User: The target is a heavy-metal-associated domain-containing protein from Alphaproteobacteria: MKLCIPDMSCSHCVMAIEKAVLAAEPAAVVACDLEKRIVEISSLRQPDNILRVIRDAGYEPTTLVSN

The starting binder is a nanobody: QVQLVESGGGLVQAGGSLRLSCAASGATSSIIKITWFRQAPGKEREFVAAVNPFTGLTTYLPSVKGRFTISRDNAKNTVYLQMSSLKPEDTAVYYCGGADVRLMGSPEVYHYWGQGTQVTVSS

Predicted complex (target, then binder):
């Protein structure tokens, strides 16, 4: 899934988001594009848990439609 | 194309140690995660340990944390799993899987797999 995270403004924000996601889903794969404020996440589990942990980390993700 | 090859498995007594290797070859520059899984007979494959080669972040299955250490050799494109204090319940085929950032959005989370290496821990 692809997420837009407008508040992801620096490299420590990227690391915080990755760490939060991997704490919930250790096998998940996270790729961040800091310039576009986009995070792409591949996970074996339901995406709702991923959104919740990002919000709990203090960010407001918006789901982007993937084609 | 990317190939992953596991090695270092074998038979060891309980309390012993083994070091597994996952050697990556081919177009590896886009591999953003290499993860060890294991599968025991009659059980589902389970996550064991992972490392992000760009950030160095590691994660572990709780039952192996403190006993297993994942690491990476920058020069050899190889990820290691150092296993110590081995128990009979660690007996499984160990696989490494690789995730390619250019293939994200596909149905698979991990795009490359090795053939597996057998680890057998005798009591």

Where do they meet?

Expert: The binder's CDR2 lies against a target helix bearing Glu18, Lys19 and Leu22. Its CDR1, CDR3 and framework cover the target's Pro26–Ala28 loop and strands bearing Val29, Ala31, Glu40 and Ser42. Numbering is sequential along each chain, not an antibody scheme. All structures and binding effects here are computed predictions, not measurements.

User: Each swap is made in the binder, on the baseline, meaning the best design so far. What does Leu57→His do in CDR2?

Expert: Leu57 rests on the target's Glu18, Lys19 and Leu22. Predicted binding is unchanged, so the baseline stays. Histidine makes no stable contact, suggesting that leucine's packing contributes little here.

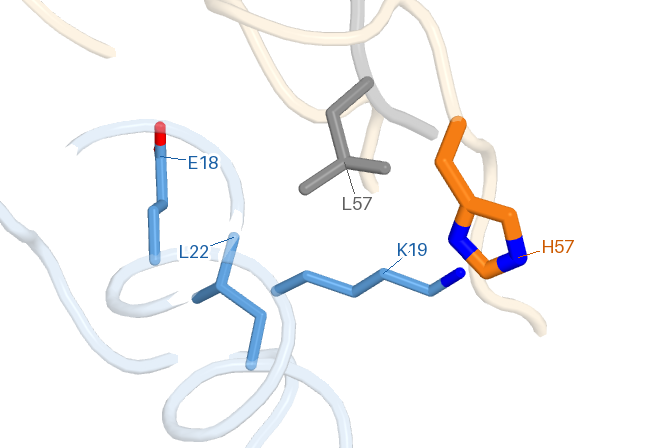
Leu57→His beside the target's Glu18, Lys19 and Leu22, with the old side chain gray, the new one orange and target residues blue. Here and below, any dashes link polar atoms that lie close in one sampled model; the text counts only contacts that most of the models share.

User: What about Val101→Met/Val109→Phe/Tyr110→Val in CDR3?

Expert: Val101 grazes the target's Ala31, and Val109 lies against Ser42, Ser43 and Leu44. Tyr110 covers Ala27 and Val29 and hydrogen-bonds to Ala27's backbone. Computed binding goes down, with no reliable pose. Crowding at 109 or losing the tyrosine could be responsible, but the swaps cannot be separated.

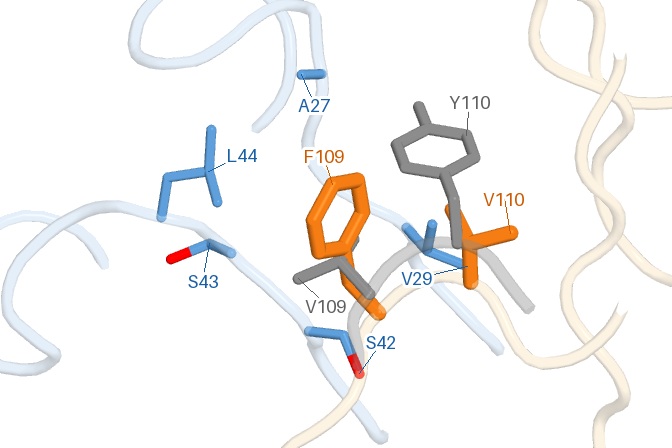
Val109→Phe/Tyr110→Val near the target's Ala27, Val29 and Ser42–Leu44.

User: And Met104→Leu/Val109→Ile?

Expert: Met104 spans the target's Val29, Ala31, Glu40 and Ile41, while Val109 meets Ser42–Leu44. Predicted binding holds steady, and neither swap is kept. Leucine retains only Val29 and Glu40, whereas isoleucine adds Val29. These similar hydrophobic side chains may simply redistribute the packing.

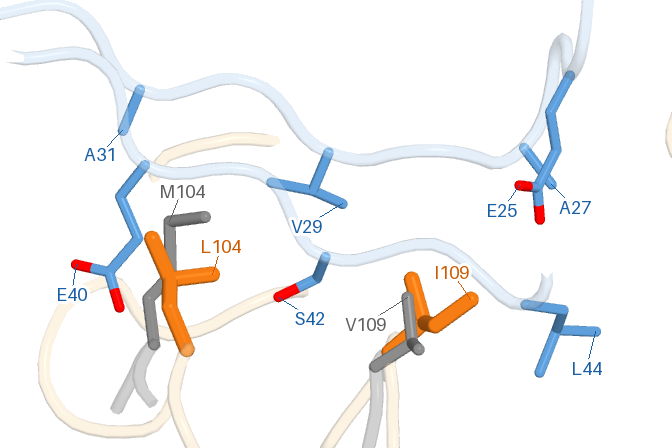
Met104→Leu/Val109→Ile with target residues including Val29, Glu40 and Ser42.

User: How does Ile32→Arg fare in CDR1?

Expert: Ile32 sits against the target's Val29. The variant is predicted to bind worse, and its placement is uncertain. A long, charged side chain probably suits this nonpolar patch poorly.

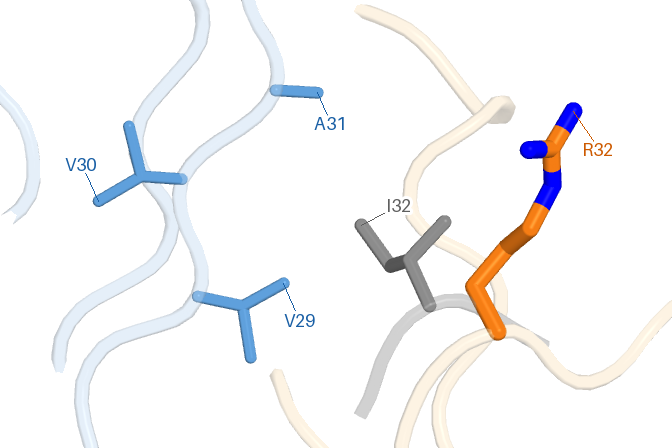
Ile32→Arg, overlaid on the baseline's pose, beside the target's Val29, Val30 and Ala31.

User: What happens with Thr55→Ala/Ala99→Met?

Expert: Thr55 in CDR2 brushes the target's Glu18, and Ala99 in CDR3 contacts Val29. Predicted binding is reduced, leaving no dependable pose. The lost hydroxyl or a poorly fitting methionine might explain it.

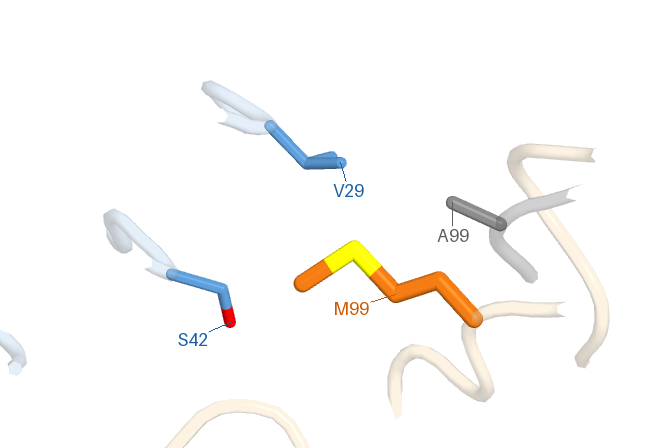
Ala99→Met near the target's Val29 and Ser42.

User: And Gly105→Ala in CDR3?

Expert: Gly105 just reaches the target's Glu40 and Ser42. Computed binding stays about level, so the baseline stands. Alanine grazes only Glu40, and the binder's Leu57 slips off Glu18. This pose apparently has room for a methyl group but gains nothing from it.

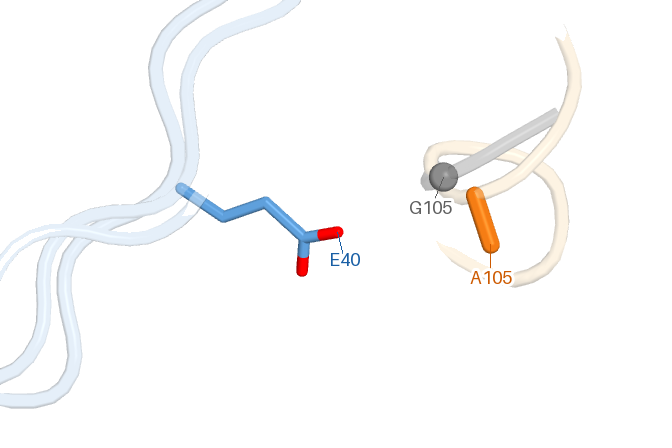
Gly105→Ala beside the target's Glu40.

User: What does Val109→Ser do?

Expert: Val109 nestles against the target's Ser42, Ser43 and Leu44. Computed binding goes down, and no clear pose emerges. Since isoleucine is tolerated, the position probably needs nonpolar bulk that small, polar serine lacks.

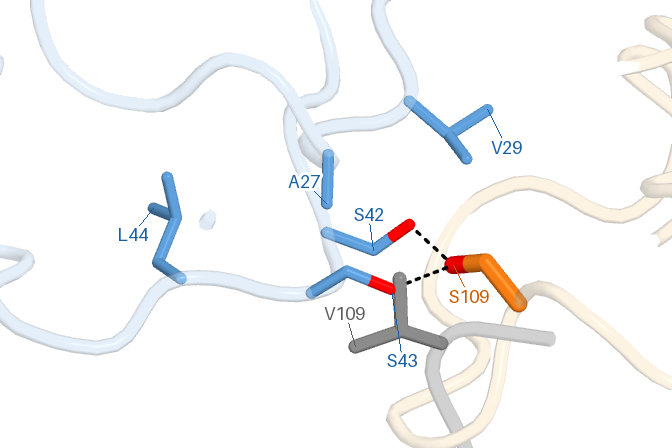
Val109→Ser near the target's Ala27, Val29 and Ser42–Leu44.

User: How about Lys33→Ile/Asn52→Tyr?

Expert: Lys33 in CDR1 touches the target's Val29 and hydrogen-bonds to the backbone of Pro26 and Ala28. Asn52 in CDR2 hydrogen-bonds to Glu18. Predicted binding is improved, and this becomes the baseline.

Ile33 only skims Val29 and Val30, but Tyr52 lies against Glu18, Leu22 and Val30 and hydrogen-bonds to the backbone of Ala28 and Val30. The binder's Thr55 now bonds to Glu18 and its Thr59 to Pro26's backbone, while its Ile32 and Ala99 loosen from Val29. A ring bridging helix and strand plausibly helps, though neither swap is tested alone.

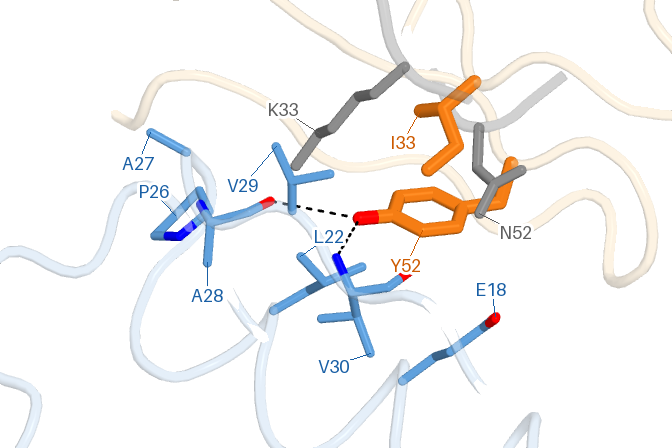
Lys33→Ile/Asn52→Tyr with target residues including Glu18, Leu22, Ala28 and Val30.

User: What about Leu57→Val?

Expert: Leu57 now touches the target's Glu18 and Lys19. The variant is predicted to bind better and takes over as the baseline. Valine meets the same residues, so contacts don't explain the gain. Its β-branched shape might steady the binder's local backbone.

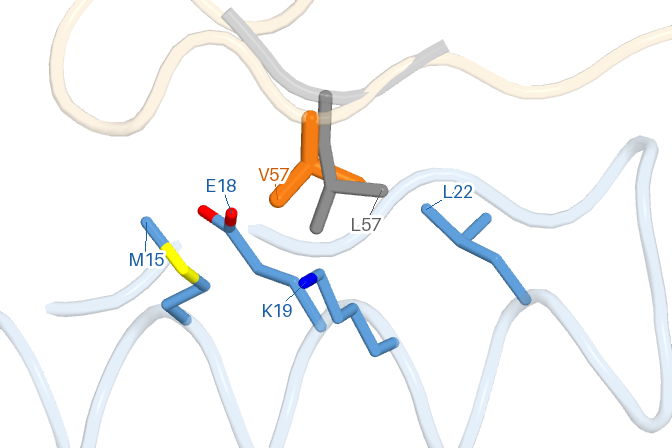
Leu57→Val beside the target's Met15, Glu18, Lys19 and Leu22.

User: And Ala99→Tyr/Val101→Ile/Glu108→Asp in CDR3?

Expert: Ala99 hardly reaches the target's Val29, Val101 rests on Ala31, and Glu108 has no lasting contact. Computed binding goes up, and all three carry forward.

Tyr99 covers Val29 and Ala31 and hydrogen-bonds to Glu40. Ile101 moves to Asp33, and Asp108 stays clear of the target. The binder's Ile32 gains Ala31, while its Thr59 loses packing against Pro26. Tyrosine's ring and hydroxyl seem well matched to a nonpolar patch beside a carboxylate, but this variant cannot apportion credit.

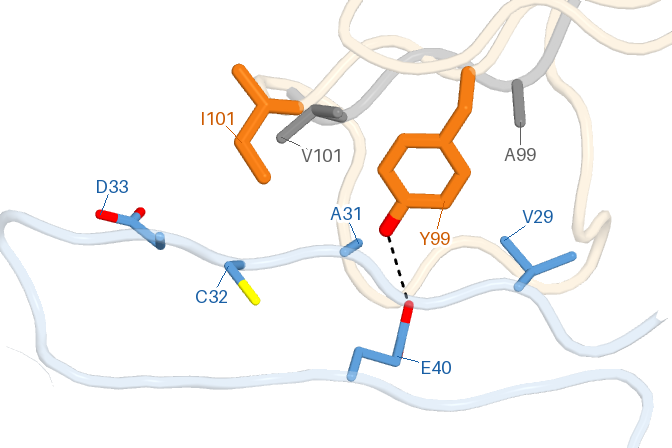
Ala99→Tyr/Val101→Ile near the target's Val29, Ala31, Asp33 and Glu40.

User: How does Thr59→Ser/Gly105→Ala/Tyr110→Phe fare?

Expert: Thr59 in CDR2 touches the target's Leu22 and hydrogen-bonds to Pro26's backbone. Gly105 now bonds to Glu40 through its own backbone, and Tyr110 lies on Val29. Predicted binding is sharply reduced, with no trustworthy pose. Alanine might disturb that newer Glu40 bond, or a lost methyl or hydroxyl might matter.

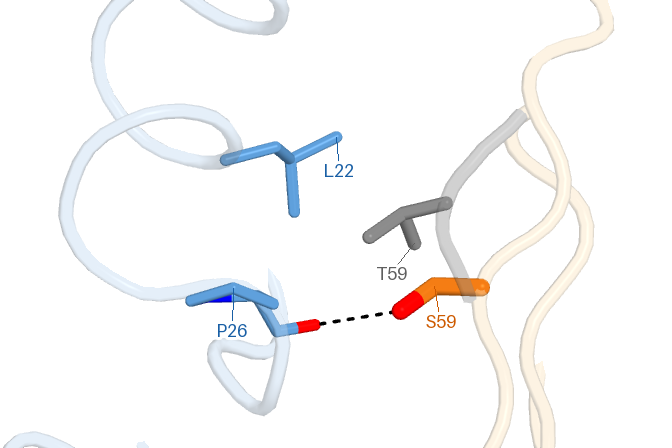
Thr59→Ser beside the target's Leu22 and Pro26.

User: What does Tyr99→Ala do?

Expert: Tyr99 covers the target's Val29 and Ala31 and bonds to Glu40. Computed binding goes down, so tyrosine stays. Alanine merely brushes Val29. The binder's Ile32 leaves Ala31, and its Ile101 shifts from Asp33 back to Ala31. This isolates a contribution from Tyr99, probably through both packing and hydrogen bonding.

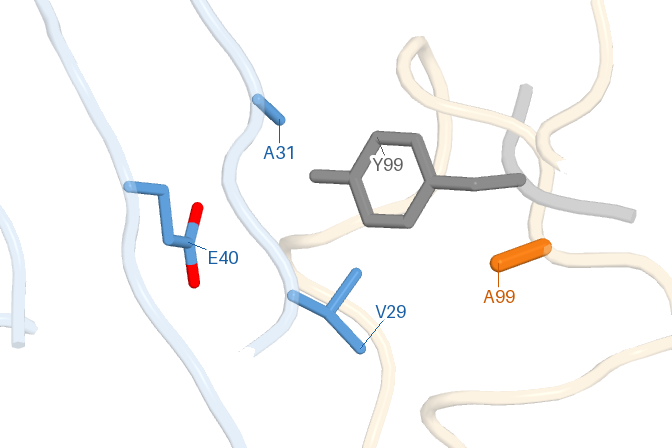
Tyr99→Ala near the target's Val29, Ala31 and Glu40.

User: And Thr59→Ser alone?

Expert: Thr59 meets the target's Leu22 and bonds to Pro26's backbone. Predicted binding is unchanged, and the baseline keeps threonine. Serine preserves both interactions, so the methyl seems dispensable. The triple swap's loss therefore likely involves Gly105→Ala, Tyr110→Phe or the combination.

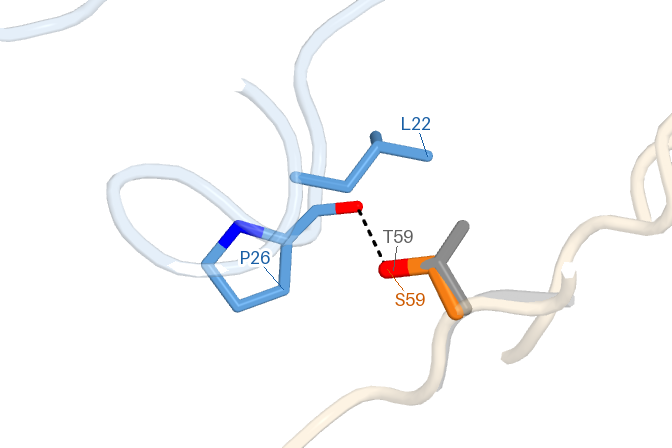
Thr59→Ser with the target's Leu22 and Pro26.

User: What happens with Tyr52→Asp?

Expert: Tyr52 lies against the target's Glu18, Leu22 and Val30, bonding to Val30's backbone. The variant is predicted to bind far worse and has no well-defined pose. Aspartate probably leaves the space unfilled while putting negative charge near Glu18.

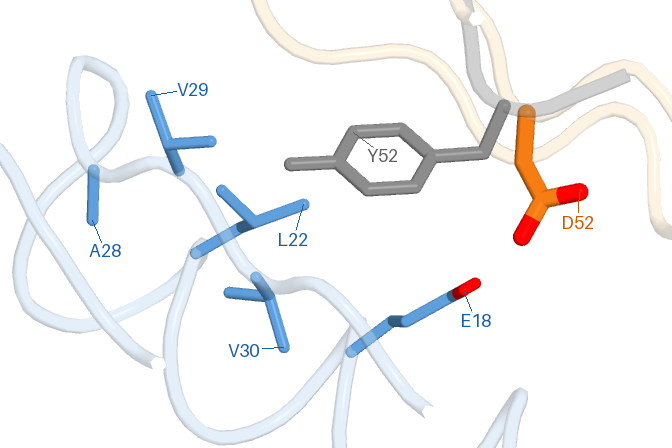
Tyr52→Asp, overlaid on the baseline's pose, near the target's Glu18, Leu22 and Val30.

User: How about Tyr52→Lys/Gly105→Arg?

Expert: Tyr52 bridges the target's helix and Val30, and Gly105's backbone bonds to Glu40. Computed binding drops steeply, and the pose is unresolved. Positive charges near Glu18 and Glu40 apparently cannot make up for the lost ring, added bulk at 105, or both.

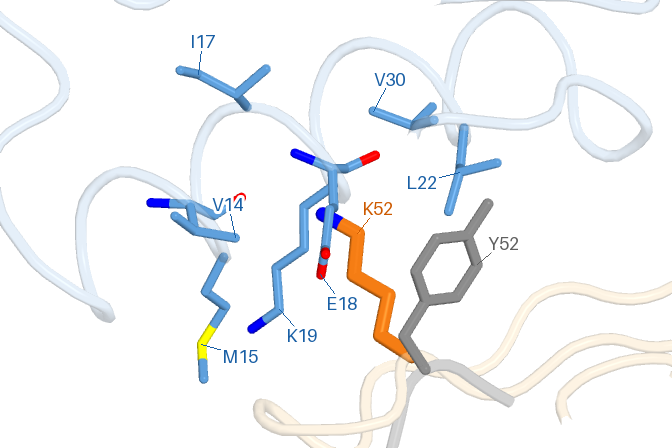
Tyr52→Lys, overlaid on the baseline's pose, with target residues including Glu18, Leu22 and Val30.

User: And Tyr99→Trp?

Expert: Tyr99 sits over the target's Val29 and Ala31, bonded to Glu40. Predicted binding is greatly reduced, without a credible pose. Tryptophan lacks the hydroxyl and may be too broad. Together with the alanine result, this suggests a specific fit for tyrosine.

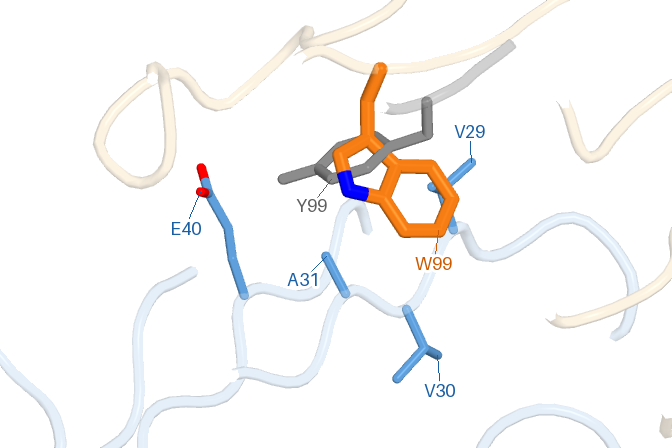
Tyr99→Trp near the target's Val29, Val30, Ala31 and Glu40.

User: What does Pro53→Ser do in CDR2?

Expert: Pro53 makes no steady contact with the target. Predicted binding is improved, making this the baseline. Serine makes none either, but the binder's neighboring Phe54 now reaches the target's Val14 and Leu34, and its Ile101 regains Ala31. Removing proline's backbone constraint may let the loop settle against the target.

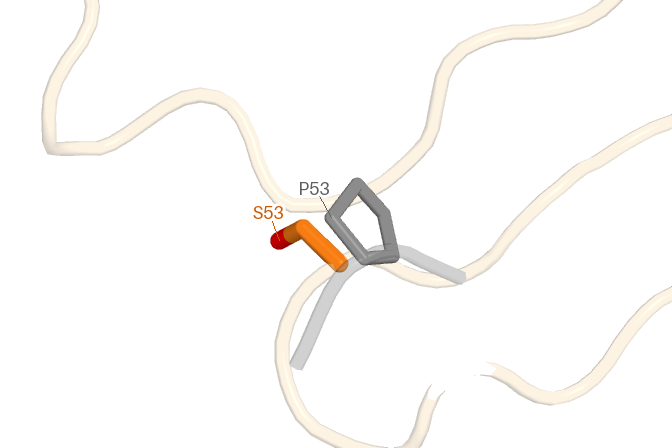
Pro53→Ser, with no target residue close enough to be drawn.

User: Which design comes out best overall?

Expert: This last one, carrying Lys33→Ile/Asn52→Tyr/Pro53→Ser/Leu57→Val/Ala99→Tyr/Val101→Ile/Glu108→Asp. It is predicted to bind far better than the start, with a confidently modelled interface.

Its sequence is: QVQLVESGGGLVQAGGSLRLSCAASGATSSIIIITWFRQAPGKEREFVAAVYSFTGVTTYLPSVKGRFTISRDNAKNTVYLQMSSLKPEDTAVYYCGGYDIRLMGSPDVYHYWGQGTQVTVSS

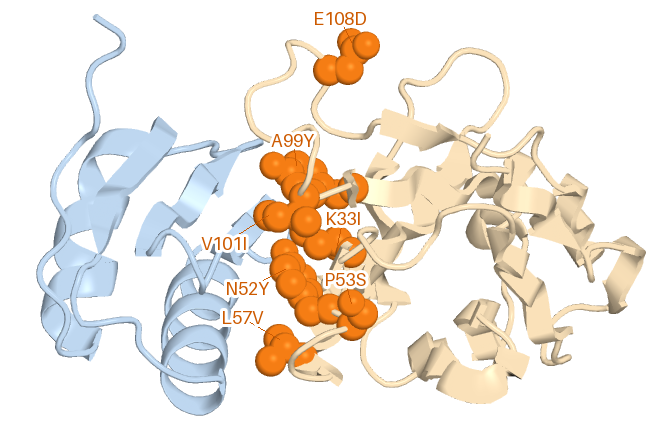
The final complex, with the target pale blue, the binder pale orange and side chains that differ from the start as orange spheres.

User: What does this target want from a binder?

Expert: The predictions favor two tyrosines, each combining packing with a hydrogen bond. The binder's Tyr52 fits between the target's Glu18, Leu22 and Val30, and its Tyr99 covers Val29 and Ala31 while reaching Glu40.

In CDR2, they favor serine over proline at 53, apparently freeing Phe54 to meet the target's Val14 and Leu34, and valine over leucine at 57. The binder's Thr55 bonds to the target's Glu18, and either threonine or serine at 59 bonds to Pro26's backbone. Along the target's strands, aliphatic side chains suit binder positions 32, 101, 104 and 109. Keeping the binder's Gly105 and Tyr110 is prudent, though their importance is not isolated in this pose.

The predictions argue against arginine at 32, aspartate at 52, alanine or tryptophan at 99, serine at 109, and lysine at 52 paired with arginine at 105. Despite the target's glutamates, close-fitting neutral side chains fare better than the added charges tried here.